The site on this target, the protein with UniProt accession Q56419, poses a mixed chemical problem. Helices bearing leucines and valines lie beside arginine-rich loops, with acidic side chains scattered through both. A binder has to cover the greasy patches while leaving the charges either paired or in water.

Target sequence: MEGRTLEEVQEEVFKRHGVLVPKKELEDLAKALEEAGLLLTEKVEARLKEEEEKLKRERPMRLAGLSYPEGEREARAFLEAFRASYPGEGEEARVLLMPHLEPSRVPEVYGAALAALEKTPPPERIYLVGVAHRPLKEKAAALPVPFQTPFGPALPDLPALQALDALLPFELFNTPLAFREEHSLELPLFFLKGRFPEARVLPLLVARRSPELGEALKVVLRDFPGLLVLAVDLSHVGPRFGDTPLTRTLAEEARRRDLGFLERLAEGEPEAALAFLGANPTRIDGVEVVASLLPLLRERKGKVLAHRLDLEAPTLSAVGAGTLVL

The starting design was a four-helix minibinder of 104 residues: SMEEKIRELAEKLAKLAEELAELAAKNDDPEELEKKMEEFIRVVLELYELTKEMNNPEAEYWLEMTIELVWEFLDAFREGNVEDAVELLMYIAEAAEMLAEALS

The predicted pose of the binder on its target:
């Protein structure tokens, strides 16, 4: 380390782990920040405060025209195309695990979720549990406002959300900005709202394992029955996630790990599913959500409907996606 | 200890991210901004290497979030989206702070 330049150290670590930040890119960033920087921090802070106030009233679509169509007619055709990409039949779900990865990358996995929804009686409400991709003030959060979709607003189930908040040792409505760009709710919600247009929603995020959330949800679900949706992706492998470049062997291991995890969940054994992952670093979004919701997953048997390990060639990385009904 | 070193680096990363955002706002010392960016990247790389040796699920969670946020930051940087890059630095600072707390 001593006697080597920063550039030499960076290059050595980047080559070993596939994470590369060339010196030129650092210089270009510094120049860009310098050119924009006079009022930049104040401008960003003001924008975030304004957006936070708006999020107290509604959550607008952020991915319309990018991940799914903006118009309702086109959005319905989009749903039908995704259902058609999965040739199998679904099964009734009381709990549905589905991905939040970009839909066009795993169309049959979302199609499997739609197949499950076809077999599921329309619920009065949907407990939609995603993964926070921004820091939360607490282990979990909710946003009790309408989420806009091409099919109209997904209305919050305020009584159920208030009952949940009352049972937690922390304020549930704690980080509105974390919902602003949260695709783990928006992408699954598009499919759920399109299939169940009358269902109210509890939009929930998990940051870290919260056993309190699972115990509270078990109580709330007794008084406010509904569909529980775990909107989680599976294995995250490769340099994008702080790992070595993806190889064929590592991809096969990731696929086996995903399926072994899902199969144990399908046996009603969520603790065994978590233990199956072992001491290996968790690269699965689902771990924090599953670990939080153990009381709701125990002894529920079901079926794995689909799985895909989506390869991202430019980054030598991959993300797993699956559909599980319980 | 290894956990103490990782905690110190996480705290350092949080402060560097905040300082980068503030330096960009003042825009009167480009050499210091470039130097801080290089230090920021070095700390991220050191955290990545050291955290692989620890066995602390909460700290592993926050490091994974930090790494994902760094990739989003680099994407914003490559696209020239400076406002997004500064916003992401603020989130990186928060995630690194939570990592340090997980180790305290």
């Amino acid at each position: 380390m001593e006697g080597r330049t920063l550039e030499e150290v960076q290059e050595e670590v980047f080559k070993r782990h596939g994470v590369l930040v060339p010196k030129k890119e650092l210089e270009d960033l510094a120049k860009a920040l310098e050119e924009a920087g006079l009022l930049l921090t104040e401008k960003v802070e003001a924008r975030l405060k304004e957006e936070e106030e708006k999020l107290k009233r509604e959550r607008p679509m952020r991915l319309a025209g990018l991940s799914y169509p903006e118009g309702e007619r086109e959005a319905r055709a989009f749903l039908e195309a995704f259902r058609a990409s999965y040739p199998g039949e679904g099964e009734e779900a009381r709990v549905l695990l589905m991905p939040h990865l970009e839909p066009s990358r795993v169309p049959e996995v979302y199609g499997a979720a739609l197949a499950a929804l076809e077999k599921t009686p329309p619920p009065e409400r949907i407990y939609l549990v995603g993964v926070a991709h921004r820091p939360l003030k607490e282990k979990a959060a909710a946003l009790p406002v309408p989420f806009q979709t091409p099919f109209g607003p997904a209305l919050p189930d305020l009584p159920a959300l208030q009952a949940l908040d009352a049972l937690l040792p922390f304020e549930l409505f704690n980080t509105p900005l974390a919902f602003r760009e949260e695709h783990s709710l928006e992408l699954p919600l598009f499919f759920l709202k399109g299939r169940f247009p009358e269902a109210r929603v509890l939009p929930l995020l998990v940051a870290r394992r919260s056993p309190e959330l699972g115990e509270a949800l078990k109580v709330v679900l007794r008084d406010f029955p509904g569909l529980l949706v775990l909107a989680v992706d599976l294995s995250h492998v490769g340099p994008r996630f702080g790992d070595t470049p993806l190889t064929r062997t590592l991809a096969e291991e990731a696929r086996r790990r995903d399926l072994g995890f899902l199969e144990r969940l399908a046996e009603g054994e969520p603790e065994a599913a978590l233990a199956f992952l072992g001491a290996n670093p968790t690269r699965i979004d689902g771990v924090e959500v599953v670990a939080s919701l153990l009381p709701l997953l125990r002894e529920r048997k079901g079926k794995v409907l689909a799985h895909r390990l989506d390869l991202e060639a430019p980054t030598l990385s991959a993300v797993g996606a699956g559909t599980l009904v319980l | 200890s290894m956990e103490e070193k990782i905690r110190e680096l996480a705290e350092k990363l949080a402060k560097l991210a905040e300082e980068l955002a503030e330096l960009a706002a003042k825009n009167d010392d480009p050499e210091e901004l470039e130097k801080k960016m290089e230090e920021f990247i070095r700390v991220v790389l050191e955290l990545y290497e050291l955290t692989k040796e620890m066995n602390n699920p909460e700290a592993e969670y926050w490091l994974e979030m930090t790494i994902e946020l760094v990739w989003e930051f680099l994407d914003a940087f490559r696209e020239g989206n400076v406002e997004d890059a500064v916003e992401l630095l603020m989130y990186i600072a928060e995630a690194a702070e939570m990592l340090a707390e997980a180790l305290s």

All structures and binding outcomes here came from computational prediction, and none was measured.

## Trial 1: Two tyrosines

With A25E/E38Y/R42L/F77Y, the binder's predicted hold on the target loosened, and the starting design stayed the running best. Binder E38 had formed a salt bridge with target K23, and binder F77 had rested against target E25, D28 and L29. Losing that charge pair, or adding a hydroxyl near a leucine, may have hurt, but the variant could not be placed reliably enough to tell.

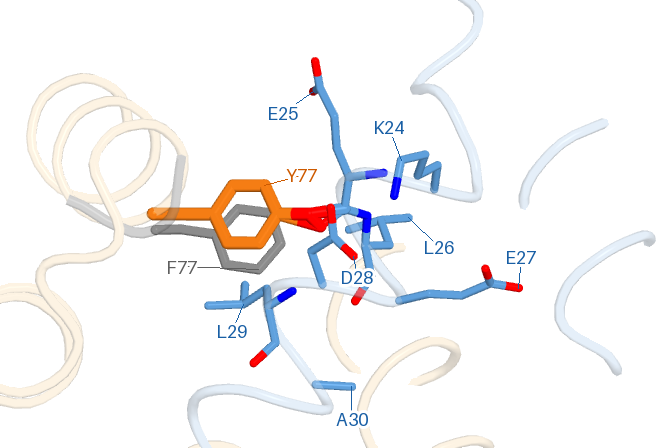
F77Y beside target E25, D28 and L29, with the old side chain gray, the new one orange and target residues blue. Only one of the repeated predictions is pictured each time, with dashes for its possible hydrogen bonds; the text goes by what most predictions agree on, which may be fewer bonds.

## Trial 2: Resizing side chains

The E34A/M37V/I67F/V86W variant was predicted to be far less able to bind, and was dropped. Binder M37 had lain against target L26 and L29, and binder V86 against target L40 and V44. Valine has less reach than methionine, while tryptophan needs much more room than valine, so both patches may have fitted poorly. The new pose was too uncertain to single out any change.

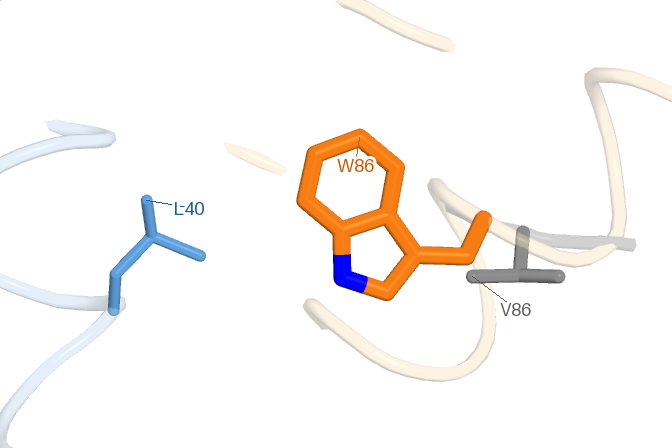
V86W near target L40, with the old binder laid onto the new pose.

## Trial 3: Helix 1 and the first loop

With E18Q/K26Q/N27G/D28E, the modelled binder held the target far more firmly and became the running best. Binder N27 had touched target E34, and binder K26 had grazed target L38, yet none of the new residues made a lasting contact.

Further away, binder Y48 gained contact with target V13 and a hydrogen bond to the backbone of target P239. Glycine permits turns that other residues resist, so the loop may have let the helices settle differently, though no change was tested alone.

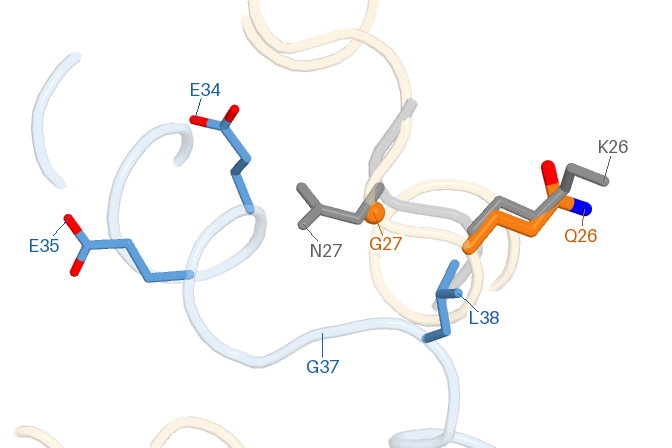
N27G and K26Q near target E34, E35, G37 and L38.

## Trial 4: Two acids and a ring

M54E/L88E/M98F was predicted to weaken binding and was not kept. Binder position 88 went from brushing target R134 to forming a salt bridge with it. Binder F98 met target P135 and binder E54 grazed target A279, where neither methionine had a steady partner.

However, the pose shifted, and binder P30 and L33 both lost target E34. Attractive local contacts may have come at the expense of the overall fit.

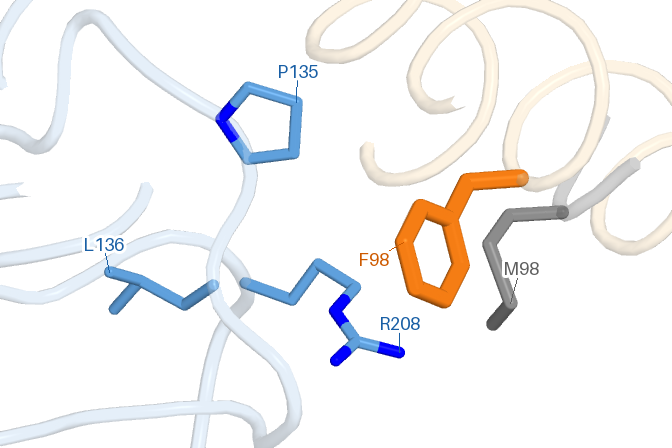
M98F near target P135, L136 and R208.

## Trial 5: A glycine and two bases

For A25G/M54K/M98R, binding was expected to stay about level with the running best, which remained in place. Binder R98 added a hydrogen bond to the backbone of target L136 but brought its positive charge near target R208, perhaps cancelling the benefit. Although the pose moved, binder position 25 still only skimmed the target, and position 54 still had no steady partner.

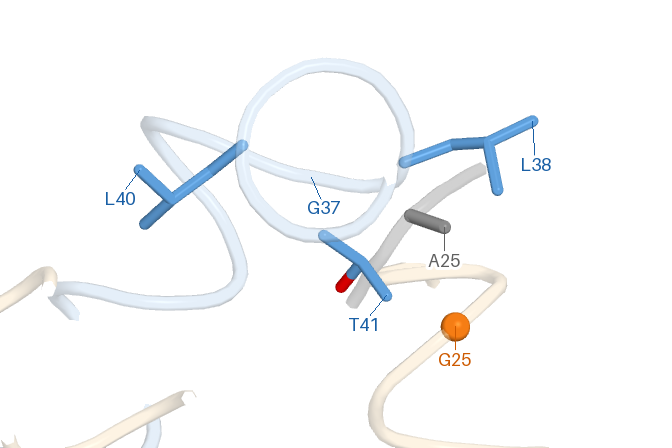
A25G near target G37, L38, L40 and T41.

## Trial 6: Leucine on helix 2

All told, M37L bound about the same in the prediction and was set aside. The binder's leucine kept methionine's contact with target L29 and added target A30. This nonpolar patch seemed to accept either side chain, consistent with their similar size.

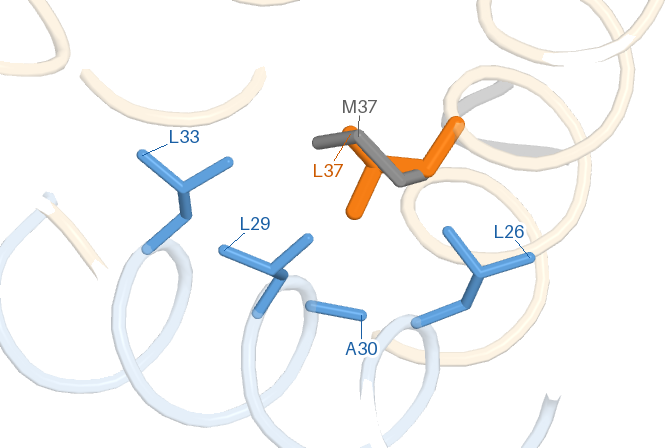
M37L among target L26, L29, A30 and L33.

## Trial 7: Either side of the first loop

With A25G/Q26D/E34K, the computed hold tightened, and all three changes joined the running best. Binder E34 had sat near target E27, acid against acid. Lysine lay against that glutamate and formed a salt bridge, while binder G25 and D26 touched the target only lightly.

Turning repulsion into attraction is the most plausible explanation, although E34K was not isolated. The gain came despite binder E38 losing its bridge to target K23.

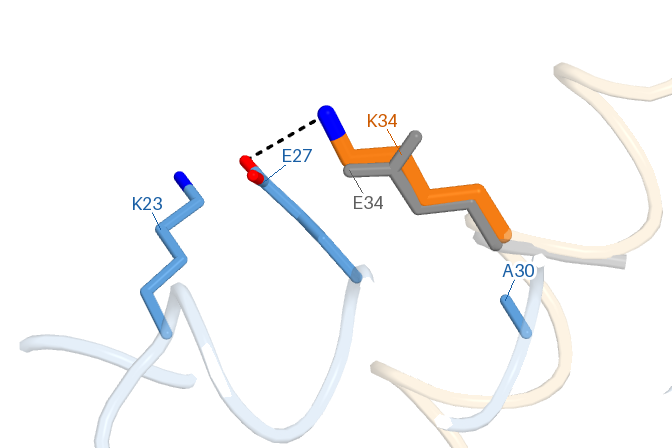
E34K near target K23, E27 and A30.

## Trial 8: A shorter acid

E60D was predicted to leave the binder less able to bind, so the running best stood. On binder helix 3, E60 had lacked a steady partner, whereas aspartate paired with target R283. Meanwhile, the bridge between binder K34 and target E27 disappeared. One charge pair may have been bought at the price of a more useful one.

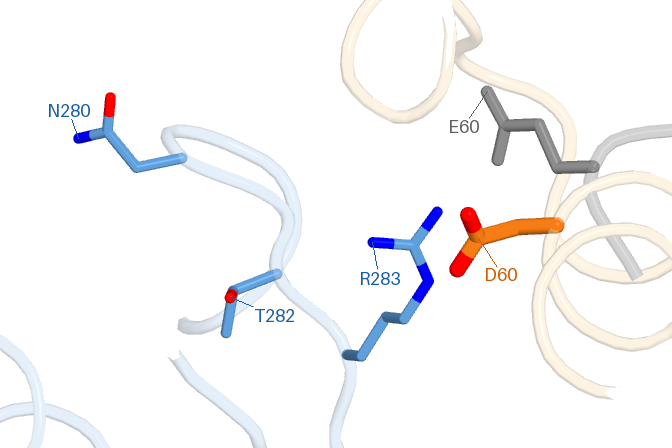
E60D near target N280, T282 and R283.

## Trial 9: Redistributing charge

With N55D/E64Q/M98R, the modelled binder held the target about as firmly as before, and the set was not adopted. Binder E64 had touched target T282, while glutamine leaned on target R283 and hydrogen-bonded to it. Binder R98 again reached the backbone of target L136, close to the like charge of target R208. Binder loop position 55 had no lasting contact before or after.

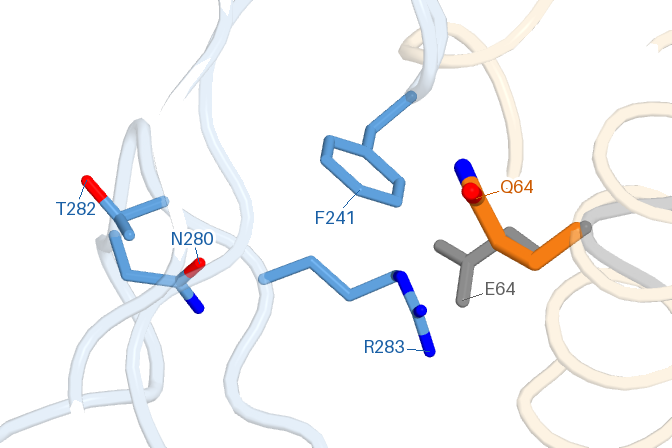
E64Q near target F241, T282 and R283.

## Trial 10: Glutamine alone

By itself, E64Q was predicted to strengthen binding, and it entered the running best. The binder side chain again moved from target T282 to R283. A neutral amide costs less to pull out of water than a carboxylate, which may suit a residue lying against this loop. The comparison also suggests that N55D and M98R, separately or together, had masked the benefit in trial 9.

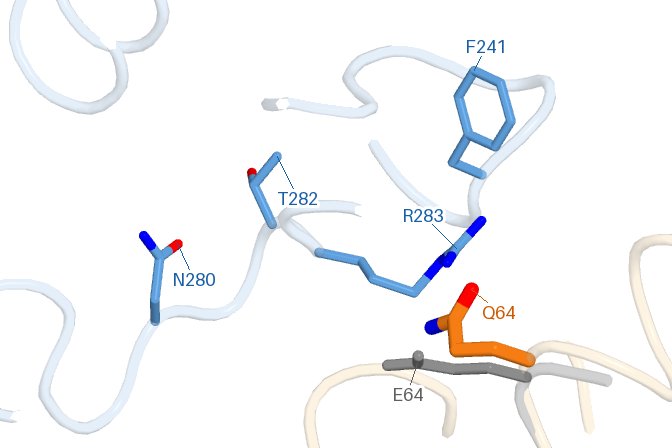
E64Q beside target F241, N280, T282 and R283.

## Trial 11: Two arginines and an aspartate

With K52R/E60D/M98R, binding was expected to increase slightly, and this variant became the running best. Binder loop residue K52 had simply rested on target P281. Arginine, whose broad tip donates several hydrogen bonds, engaged the backbones of target H236 and P281 and formed a salt bridge with target D243.

Binder D60 paired with target R283, and binder R98 bonded to the backbone of target L136. K52R is a tempting explanation, since E60D alone had fared worse in an earlier design, but the small gain belongs to the trio.

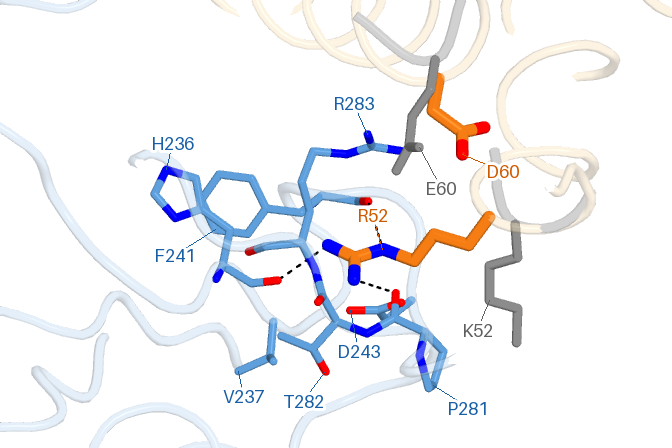
K52R and E60D among target H236, D243, P281 and R283.

## Trial 12: The middle loop

Overall, M54K/N55D bound much the same in the model and was not carried forward. Neither binder position had a steady target contact before or after. Elsewhere, binder G25 gained backbone hydrogen bonds with target L39 and T41, while binder K34 and R52 lost their salt bridges, possibly an even trade.

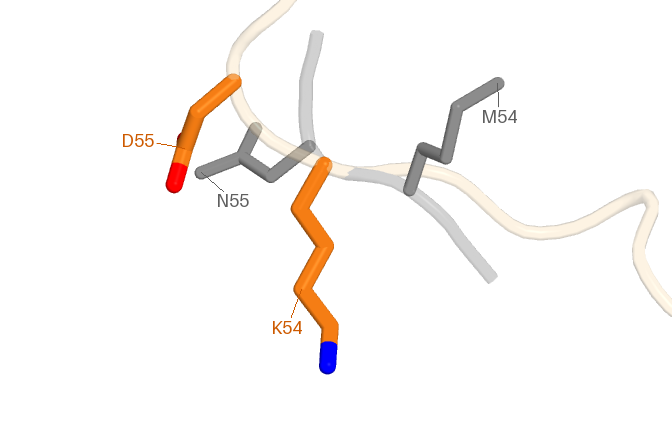
N55D and M54K, with no target residue close enough to be drawn.

## Trial 13: Isoleucine, lysine and histidine

With L33I/M54K/Y61H, the predicted hold was essentially unchanged, and the running best stayed. Binder H61 preserved tyrosine's contacts with target A207 and R208, including the hydrogen bond to the A207 backbone, but lost the bond to target A132. The smaller ring apparently did much of the same job. Binder I33 swapped target L33 for A30, and binder K54 found no partner.

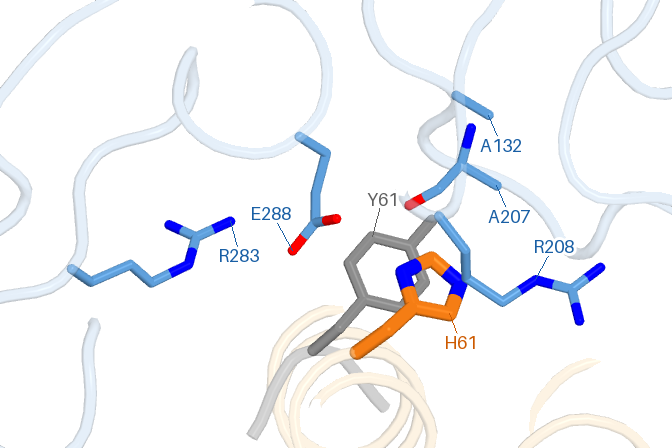
Y61H near target A132, A207 and R208.

## Trial 14: Isoleucine alone

L33I was predicted to leave the binder about as able to bind, and was not kept. Binder position 33 again retained target E34 and exchanged target L33 for A30. The location of the side chain's branch seemed to matter little here.

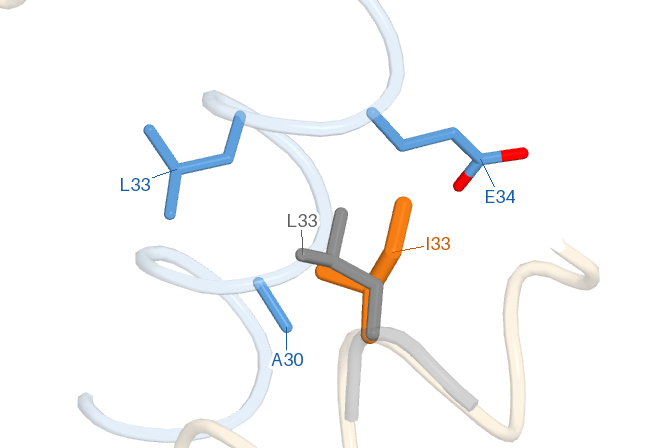
Binder change L33I near target A30, L33 and E34.

## What this target wants

The overall best design came from trial 11 and was predicted to bind far better than the start, with a confidently modelled interface. Relative to the start, it carried E18Q/A25G/K26D/N27G/D28E/E34K/K52R/E60D/E64Q/M98R.

Final sequence: SMEEKIRELAEKLAKLAQELAELAGDGEDPEELKKKMEEFIRVVLELYELTREMNNPEADYWLQMTIELVWEFLDAFREGNVEDAVELLMYIAEAAERLAEALS

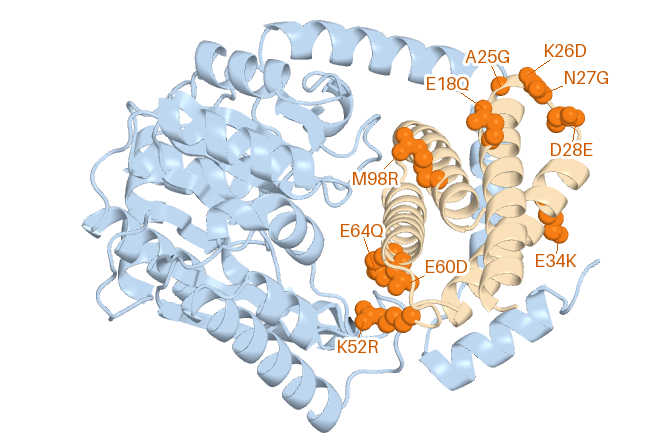
The final complex, with the target pale blue, the binder pale orange and side chains that differ from the start as orange spheres.

Along the target's helices, the predictions favor nonpolar side chains: leucine or isoleucine at binder 33, methionine or leucine at binder 37, binder F77 against target L29, and binder V86 against target L40 and V44. Complementary charges border that surface, with binder K34 facing target E27, and binder E83 and E87 facing target R47. The largest predicted gain came with a set of changes that put glycine in the binder's first loop.

At the target's loops, the predictions favor side chains that both pack and hydrogen-bond to backbone, as binder Y48, R52, Y61 and W71 did. Binder E58 and E72 paired with target R208 and R134, respectively, though neither was varied. Neutral glutamine at binder 64, beside target R283, was the only change that helped on its own.

The predictions argue against the combinations that put new or larger rings against the target's helices, including F77Y and V86W, although neither was tested alone. They also discourage chasing a new salt bridge when established contacts elsewhere are lost in the process.